# A two-helix minibinder against a sponge calponin-homology domain

The binder covers a helical, largely hydrophobic surface formed by the N-terminal and C-terminal parts of its target, the calponin-homology (CH) domain-containing protein from Amphimedon queenslandica.

Target sequence: MDGPDNLLETQAGRSALRVTTTAYTKWINAHFKAAGEEELTDLFNDLRDGSKLMTLIEILTGTKLVREKGKTRNHHMINITTVIDFLQSKEKIDLVGITSSGIADGNQTLTLGLIWKLILRYQVLIIT

The binder has 74 residues, arranged as two helices joined by a loop.

Starting binder: EEEEEEEVEEEFAYLKFNIPEIVEHNFRFLGFDFGSSSSSSEEEEEEIEREKEILARFLIRVWKDEKKEIKKAQ

Modelled complex:
Amino acid sequence: MDGPDNLLETQAGRSALRVTTTAYTKWINAHFKAAGEEELTDLFNDLRDGSKLMTLIEILTGTKLVREKGKTRNHHMINITTVIDFLQSKEKIDLVGITSSGIADGNQTLTLGLIWKLILRYQVLIIT
Amino acid sequence: EEEEEEEVEEEFAYLKFNIPEIVEHNFRFLGFDFGSSSSSSEEEEEEIEREKEILARFLIRVWKDEKKEIKKAQ
Repeated sequence: MDGPDNLLETQAGRSALRVTTTAYTKWINAHFKAAGEEELTDLFNDLRDGSKLMTLIEILTGTKLVREKGKTRNHHMINITTVIDFLQSKEKIDLVGITSSGIADGNQTLTLGLIWKLILRYQVLIIT
Repeated sequence: EEEEEEEVEEEFAYLKFNIPEIVEHNFRFLGFDFGSSSSSSEEEEEEIEREKEILARFLIRVWKDEKKEIKKAQ
């Protein structure tokens, strides 16, 4: 909720956001480091183009995804849509409410929500 | 150097004493239960609590690993 009681405006909410962002970035970077990929430095900005998300999915699932070569926002949204469609159709992950435009814009809530779904699916499934 | 160690120690202390609040903020504010918010069965409530426990353990593990990395850099 973006009203007067926005949790991001409190110190507790800012600390929770910061801790969560740091933890998710380290999780991704552990996978990237193991695969020889360049690590992220700014979670919300680095995932906007869709290419690093595709790399993450390829690492987590062992598949190959087709990438758009262009650098416009539309090309970024096509890449992100490819990721979302793959996760929903092949991996059966429910991503209702997560939009390609939100990820392309660096929306913190949507970006963290997407990464949490990945952590939940791939962290827990490895254990089982 | 010394400032980074103090920041990690403060964040680790915050995490240690505030795990339930951090987890609740993530599930309420960040929408971590997408797709299941309109249903309220006992099975769904148990799954949400399991997911909260998973997040709590994940956060603790990350911060413990970060504390080790800071010490190694000294």

All structures and binding effects here are a prediction model's presumably reasonable guesses, not measurements. Each variant makes one or more swaps in the best binder so far, the incumbent, and is compared with it.

## The loop and helix 2

The first variant combines E11D, F32R and S36G, and computed binding is essentially unchanged. In helix 1, D11 keeps the salt bridge to target R18. In the loop, R32 gives up the phenylalanine's contacts with target Y24, G113 and W116, while position 36 stays off the target. The starting design remains the incumbent.

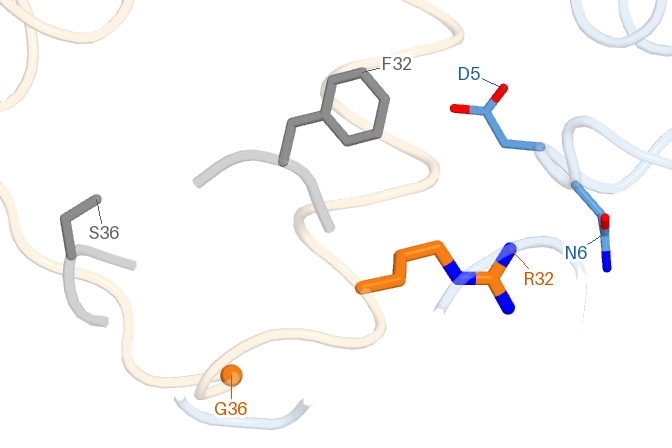
F32R and S36G near target D5 and N6, with the old binder overlaid on the new pose (old side chains gray, new ones orange, target residues blue). Each close-up shows one of several predicted models, with close polar atoms joined by dashes; the text counts only contacts that most of the models share.

With E7Q, F58H and E66W, computed binding goes down sharply, and the binder cannot be placed reliably. Binder E7 only grazed target R18, but in helix 2, F58 lay among target A23, Y24, W27 and I119, and E66 paired with target K26. A polar histidine in that hydrophobic pocket is a plausible cause, though it is not tested alone.

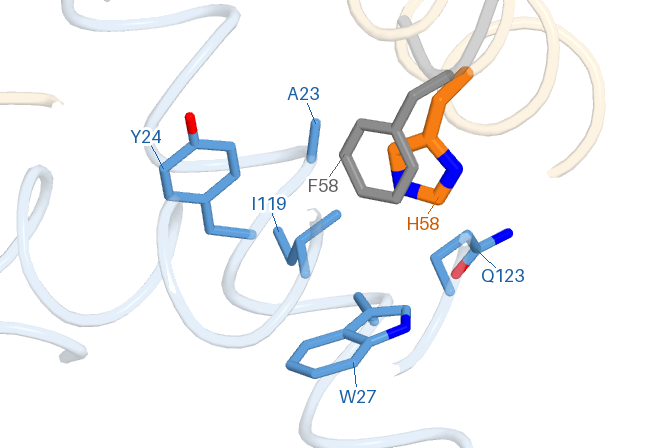
F58H beside target A23, Y24, W27 and I119, with the variant overlaid on the earlier pose.

The variant with I22L, N26H and F58V is predicted to bind worse, again with an uncertain pose. In helix 1, I22 had touched target A16 and N26 had hydrogen-bonded to target T20. Valine is probably too small for the F58 pocket, but any of the swaps could contribute.

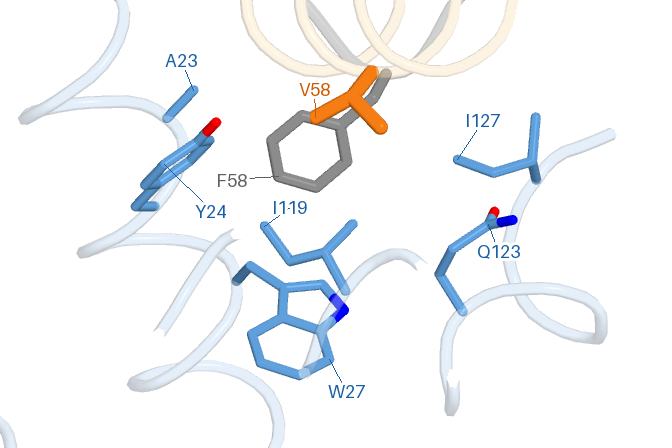
F58V with target A23, Y24, W27 and I119.

R57K leaves computed binding about level and is not kept. Neither side chain at this helix 2 position engages the target consistently, and the positive charge is preserved.

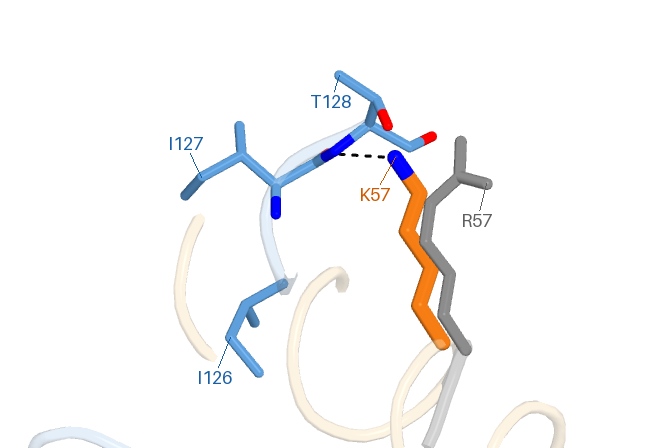
R57K near target I126, I127 and T128.

## Helix 1 and the loop

Y14K is predicted to bind worse. The helix 1 tyrosine rested against target S15 and hydrogen-bonded to the backbone of target A12. Lysine does neither, which suggests that the ring and its hydroxyl help hold this edge.

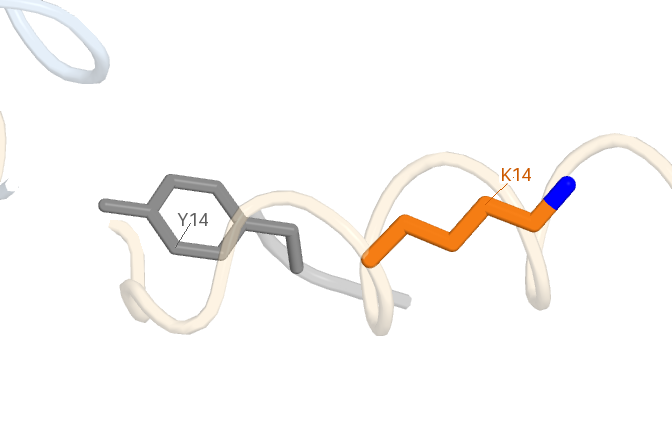
Y14K, with the old binder overlaid on the new pose and no target residue close enough to draw.

Computed binding goes down with E21N, F27L and F32Q. Binder position 21 is off the interface either way, L27 only brushes the target W116 that the phenylalanine leaned on, and Q32 loses touch with the target. Since position 32 also lost its contacts in the neutral first variant, suspicion falls on F27L or the combination.

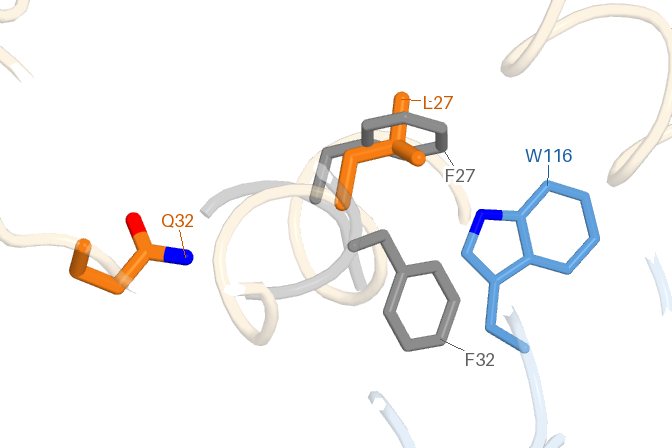
F32Q and F27L by target W116, with the old binder overlaid on the new pose.

F29M, F32M and F34K together make no clear difference to predicted binding. Binder residue 29 trades target L7 and L8 for T109 and L112, M32 retains target W116, and K34 drops the contact with target K117. The methionines preserve a greasy surface, perhaps enough to break even. The incumbent stands.

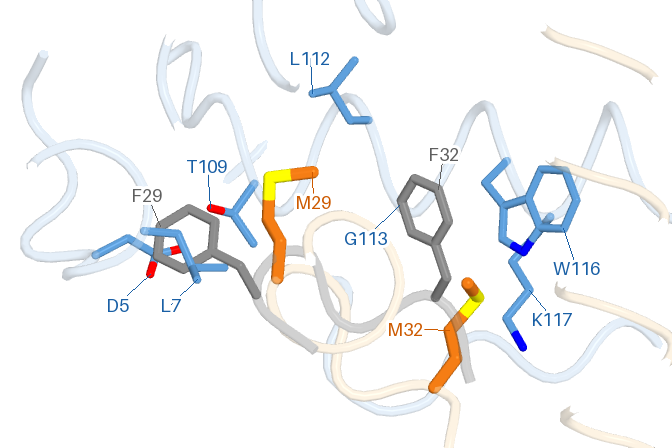
F32M and F29M with target L7, T109, L112 and W116.

For I22K, F34Y and L55A, computed binding falls a long way, and no dependable pose emerges. The original residues touched target A16, K117 and W116, respectively. A charge at binder position 22 and a stub at 55 in helix 2 could each spoil hydrophobic packing, but their effects cannot be separated.

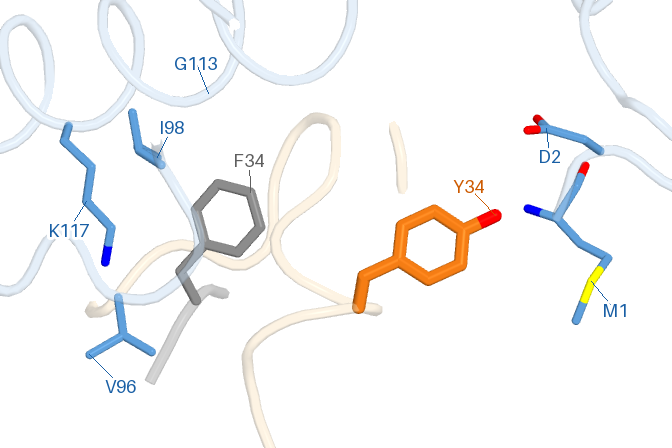
F34Y near target V96, I98 and K117, with the variant overlaid on the earlier pose.

## Around target A23, K26 and W27

The variant carrying F32M, V62M and K64E is predicted to bind better and becomes the incumbent. Binder M32 lies against target Y24, L112 and W116, and its backbone hydrogen-bonds to W116. In helix 2, M62 keeps target A23 and reaches W27 in place of K26, while position 64 makes no lasting contact. Binder F29 also gains a backbone hydrogen bond to target T109. Flexible methionines may fit well against these aromatic rings, though no swap earns the credit alone.

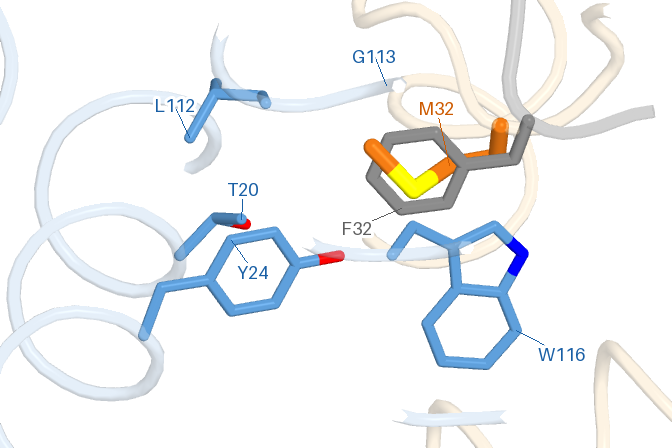
F32M with target T20, Y24, L112 and W116.

Adding E11D, S38G and E66M sends computed binding up, and all three are carried forward. Binder D11 preserves the salt bridge to target R18, and loop position 38 stays clear of the target. M66 gives up the salt bridge to target K26 but lies along both K26 and T22. Nonpolar contact with the lysine's aliphatic stem may make up for the lost charge pair.

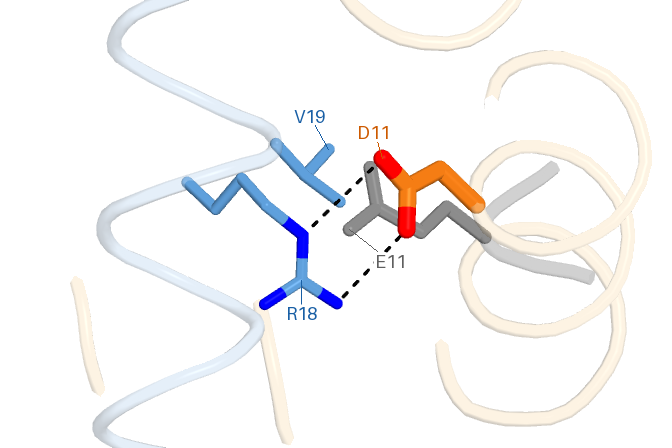
E11D with target R18 and V19.

L59S is predicted to bind far worse, with no trustworthy placement. The helix 2 leucine only skimmed target T20 and A23, so direct contacts hardly explain the loss. It may instead support the binder's own core, which a small polar serine would do poorly.

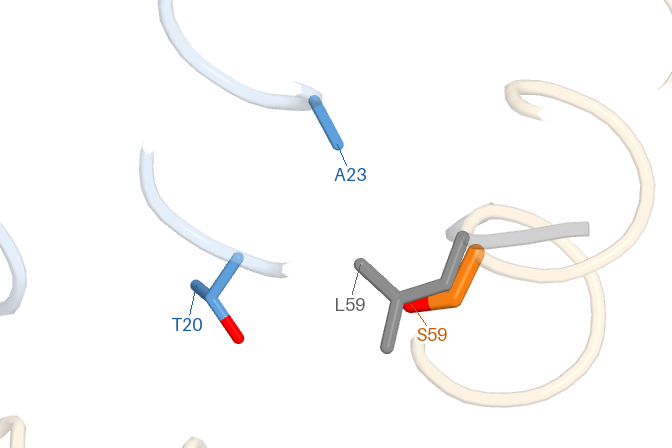
L59S near target T20 and A23, with the variant overlaid on the earlier pose.

With F58L alone, computed binding drops steeply. The leucine still meets target A23, Y24 and W27 and picks up I126, but loses I119 and Q123. Taken with the histidine and valine variants, this suggests that the pocket needs a large, flat, nonpolar ring.

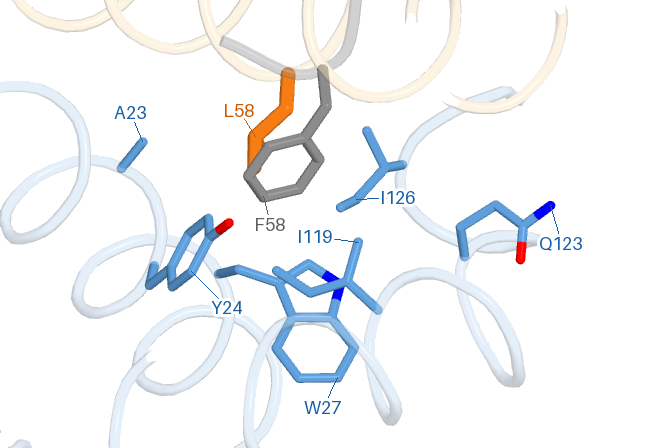
F58L with target A23, Y24, W27, I119, Q123 and I126.

## The target's N-terminal leucines and W116

Computed binding goes up with H25F, which joins the incumbent. The histidine in helix 1 touched target G13 and A16, and phenylalanine extends this to L7, L8 and L17. Binder F29 also gains target P4, L17 and Q108. A fully nonpolar ring appears to suit this leucine-rich patch.

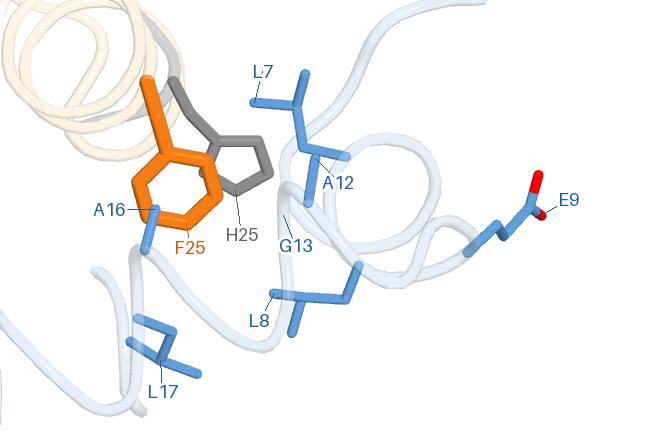
H25F with target L7, L8, G13, A16 and L17.

E51Q is predicted to bind better and is kept. This helix 2 residue still rests on target L120 and now hydrogen-bonds to target W116. The neutral amide probably costs less than a carboxylate to bury beside hydrophobic side chains.

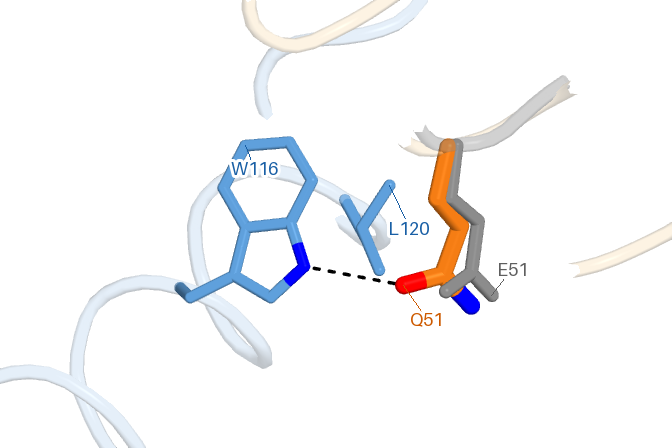
E51Q with target W116 and L120.

L55I brings a large fall in computed binding. Isoleucine keeps target W116 and even adds L120, but across the interface binder F25 and R28 lose target L7, and F29 loses target Q108. The branch close to the backbone may shift the helices, so leucine's shape seems to matter as well as its hydrophobicity.

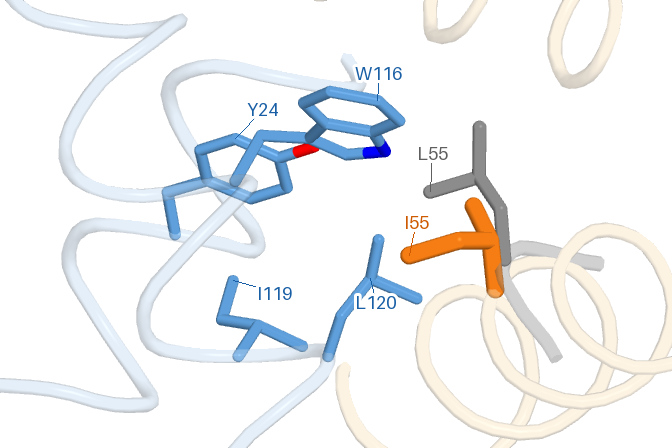
L55I with target Y24, W116, I119 and L120.

## The loop and its flanking helices

D33I is predicted to bind worse. The loop aspartate had no regular partner on the target, and isoleucine merely grazes target G113 and K117. The contacts do not explain the decline, though aspartate may favor the loop's conformation.

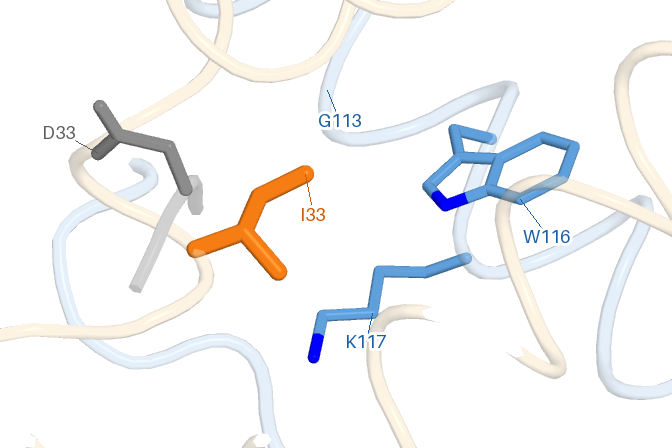
D33I near target G113, W116 and K117, with the old binder overlaid on the new pose.

When L30R, D33I and W63Y are combined, computed binding goes down heavily. Binder L30, late in helix 1, nestled among target T109, L112, G113 and W116, whereas arginine only brushes T109 and G113. In helix 2, Y63 loses the tryptophan's contacts with target V19 and T22, including a hydrogen bond to the V19 backbone. I33 again makes only glancing contact. It is unfavorable alone, and the other losses probably add to the damage.

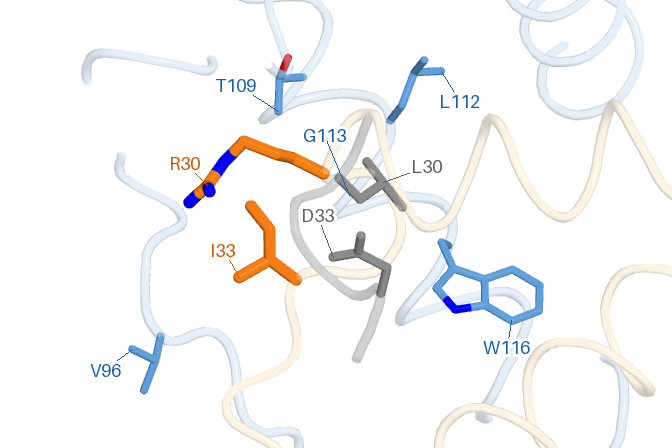
L30R and D33I with target V96, T109, L112, G113 and W116.

E45K is predicted to bind much worse, although neither residue at this helix 2 position holds a target contact. Elsewhere, binder I22, F25 and N26 lose contact with target A16, L7 and T20, respectively. The charge reversal may disturb the binder's fold or overall electrostatics, but the contacts leave the cause open.

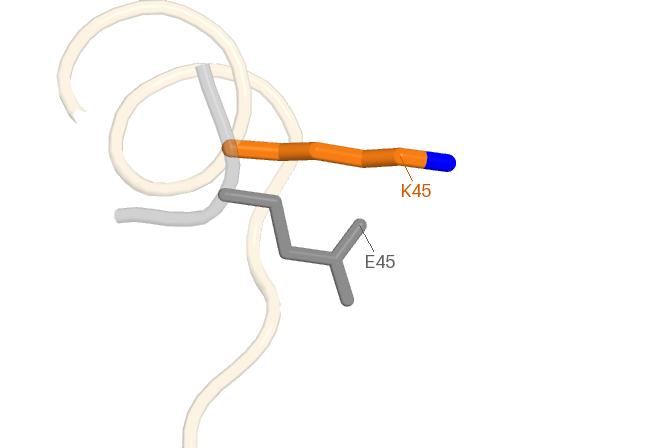
E45K, with no target residue close enough to draw.

## What the target wants

The best design carries E11D, H25F, F32M, S38G, E51Q, V62M, K64E and E66M. It is predicted to bind far better than the start, with a confidently modelled interface.

Final binder: EEEEEEEVEEDFAYLKFNIPEIVEFNFRFLGMDFGSSGSSSEEEEEEIERQKEILARFLIRMWEDMKKEIKKAQ

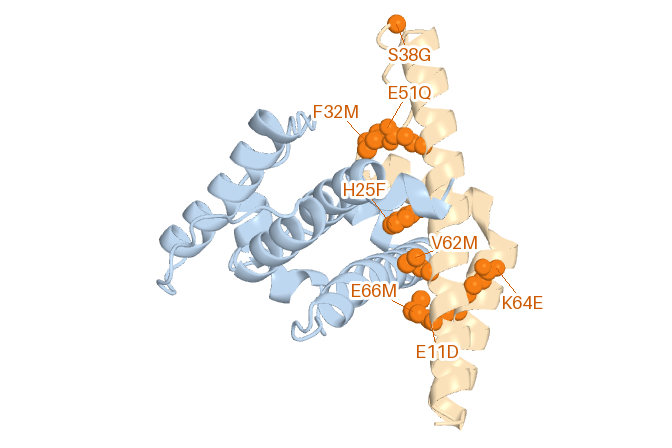
The final complex, with the target pale blue, the binder pale orange and side chains that differ from the start as orange spheres.

The predictions favor phenylalanine at binder position 58, in the pocket lined by target A23, Y24, W27 and I119, and at 25, against the target's N-terminal leucines alongside binder F29. Around target W116 they favor leucine at 55, neutral glutamine at 51 and, less conclusively, F27 and L30. Methionines at binder positions 32, 62 and 66 fit well, though each arrives with other swaps.

At the rim, the favored design keeps binder Y14 by target S15, an acid at 11 for target R18, and hydrogen bonds from binder N26 to target T20 and from binder W63 to the target V19 backbone.

The predictions argue against smaller or polar residues at binder position 58, isoleucine at 55, lysine at 14 and probably a charge in the hydrophobic contacts at 22 or 30. They also favor leaving binder D33, E45 and L59 alone, since a residue with little target contact is not necessarily free to change.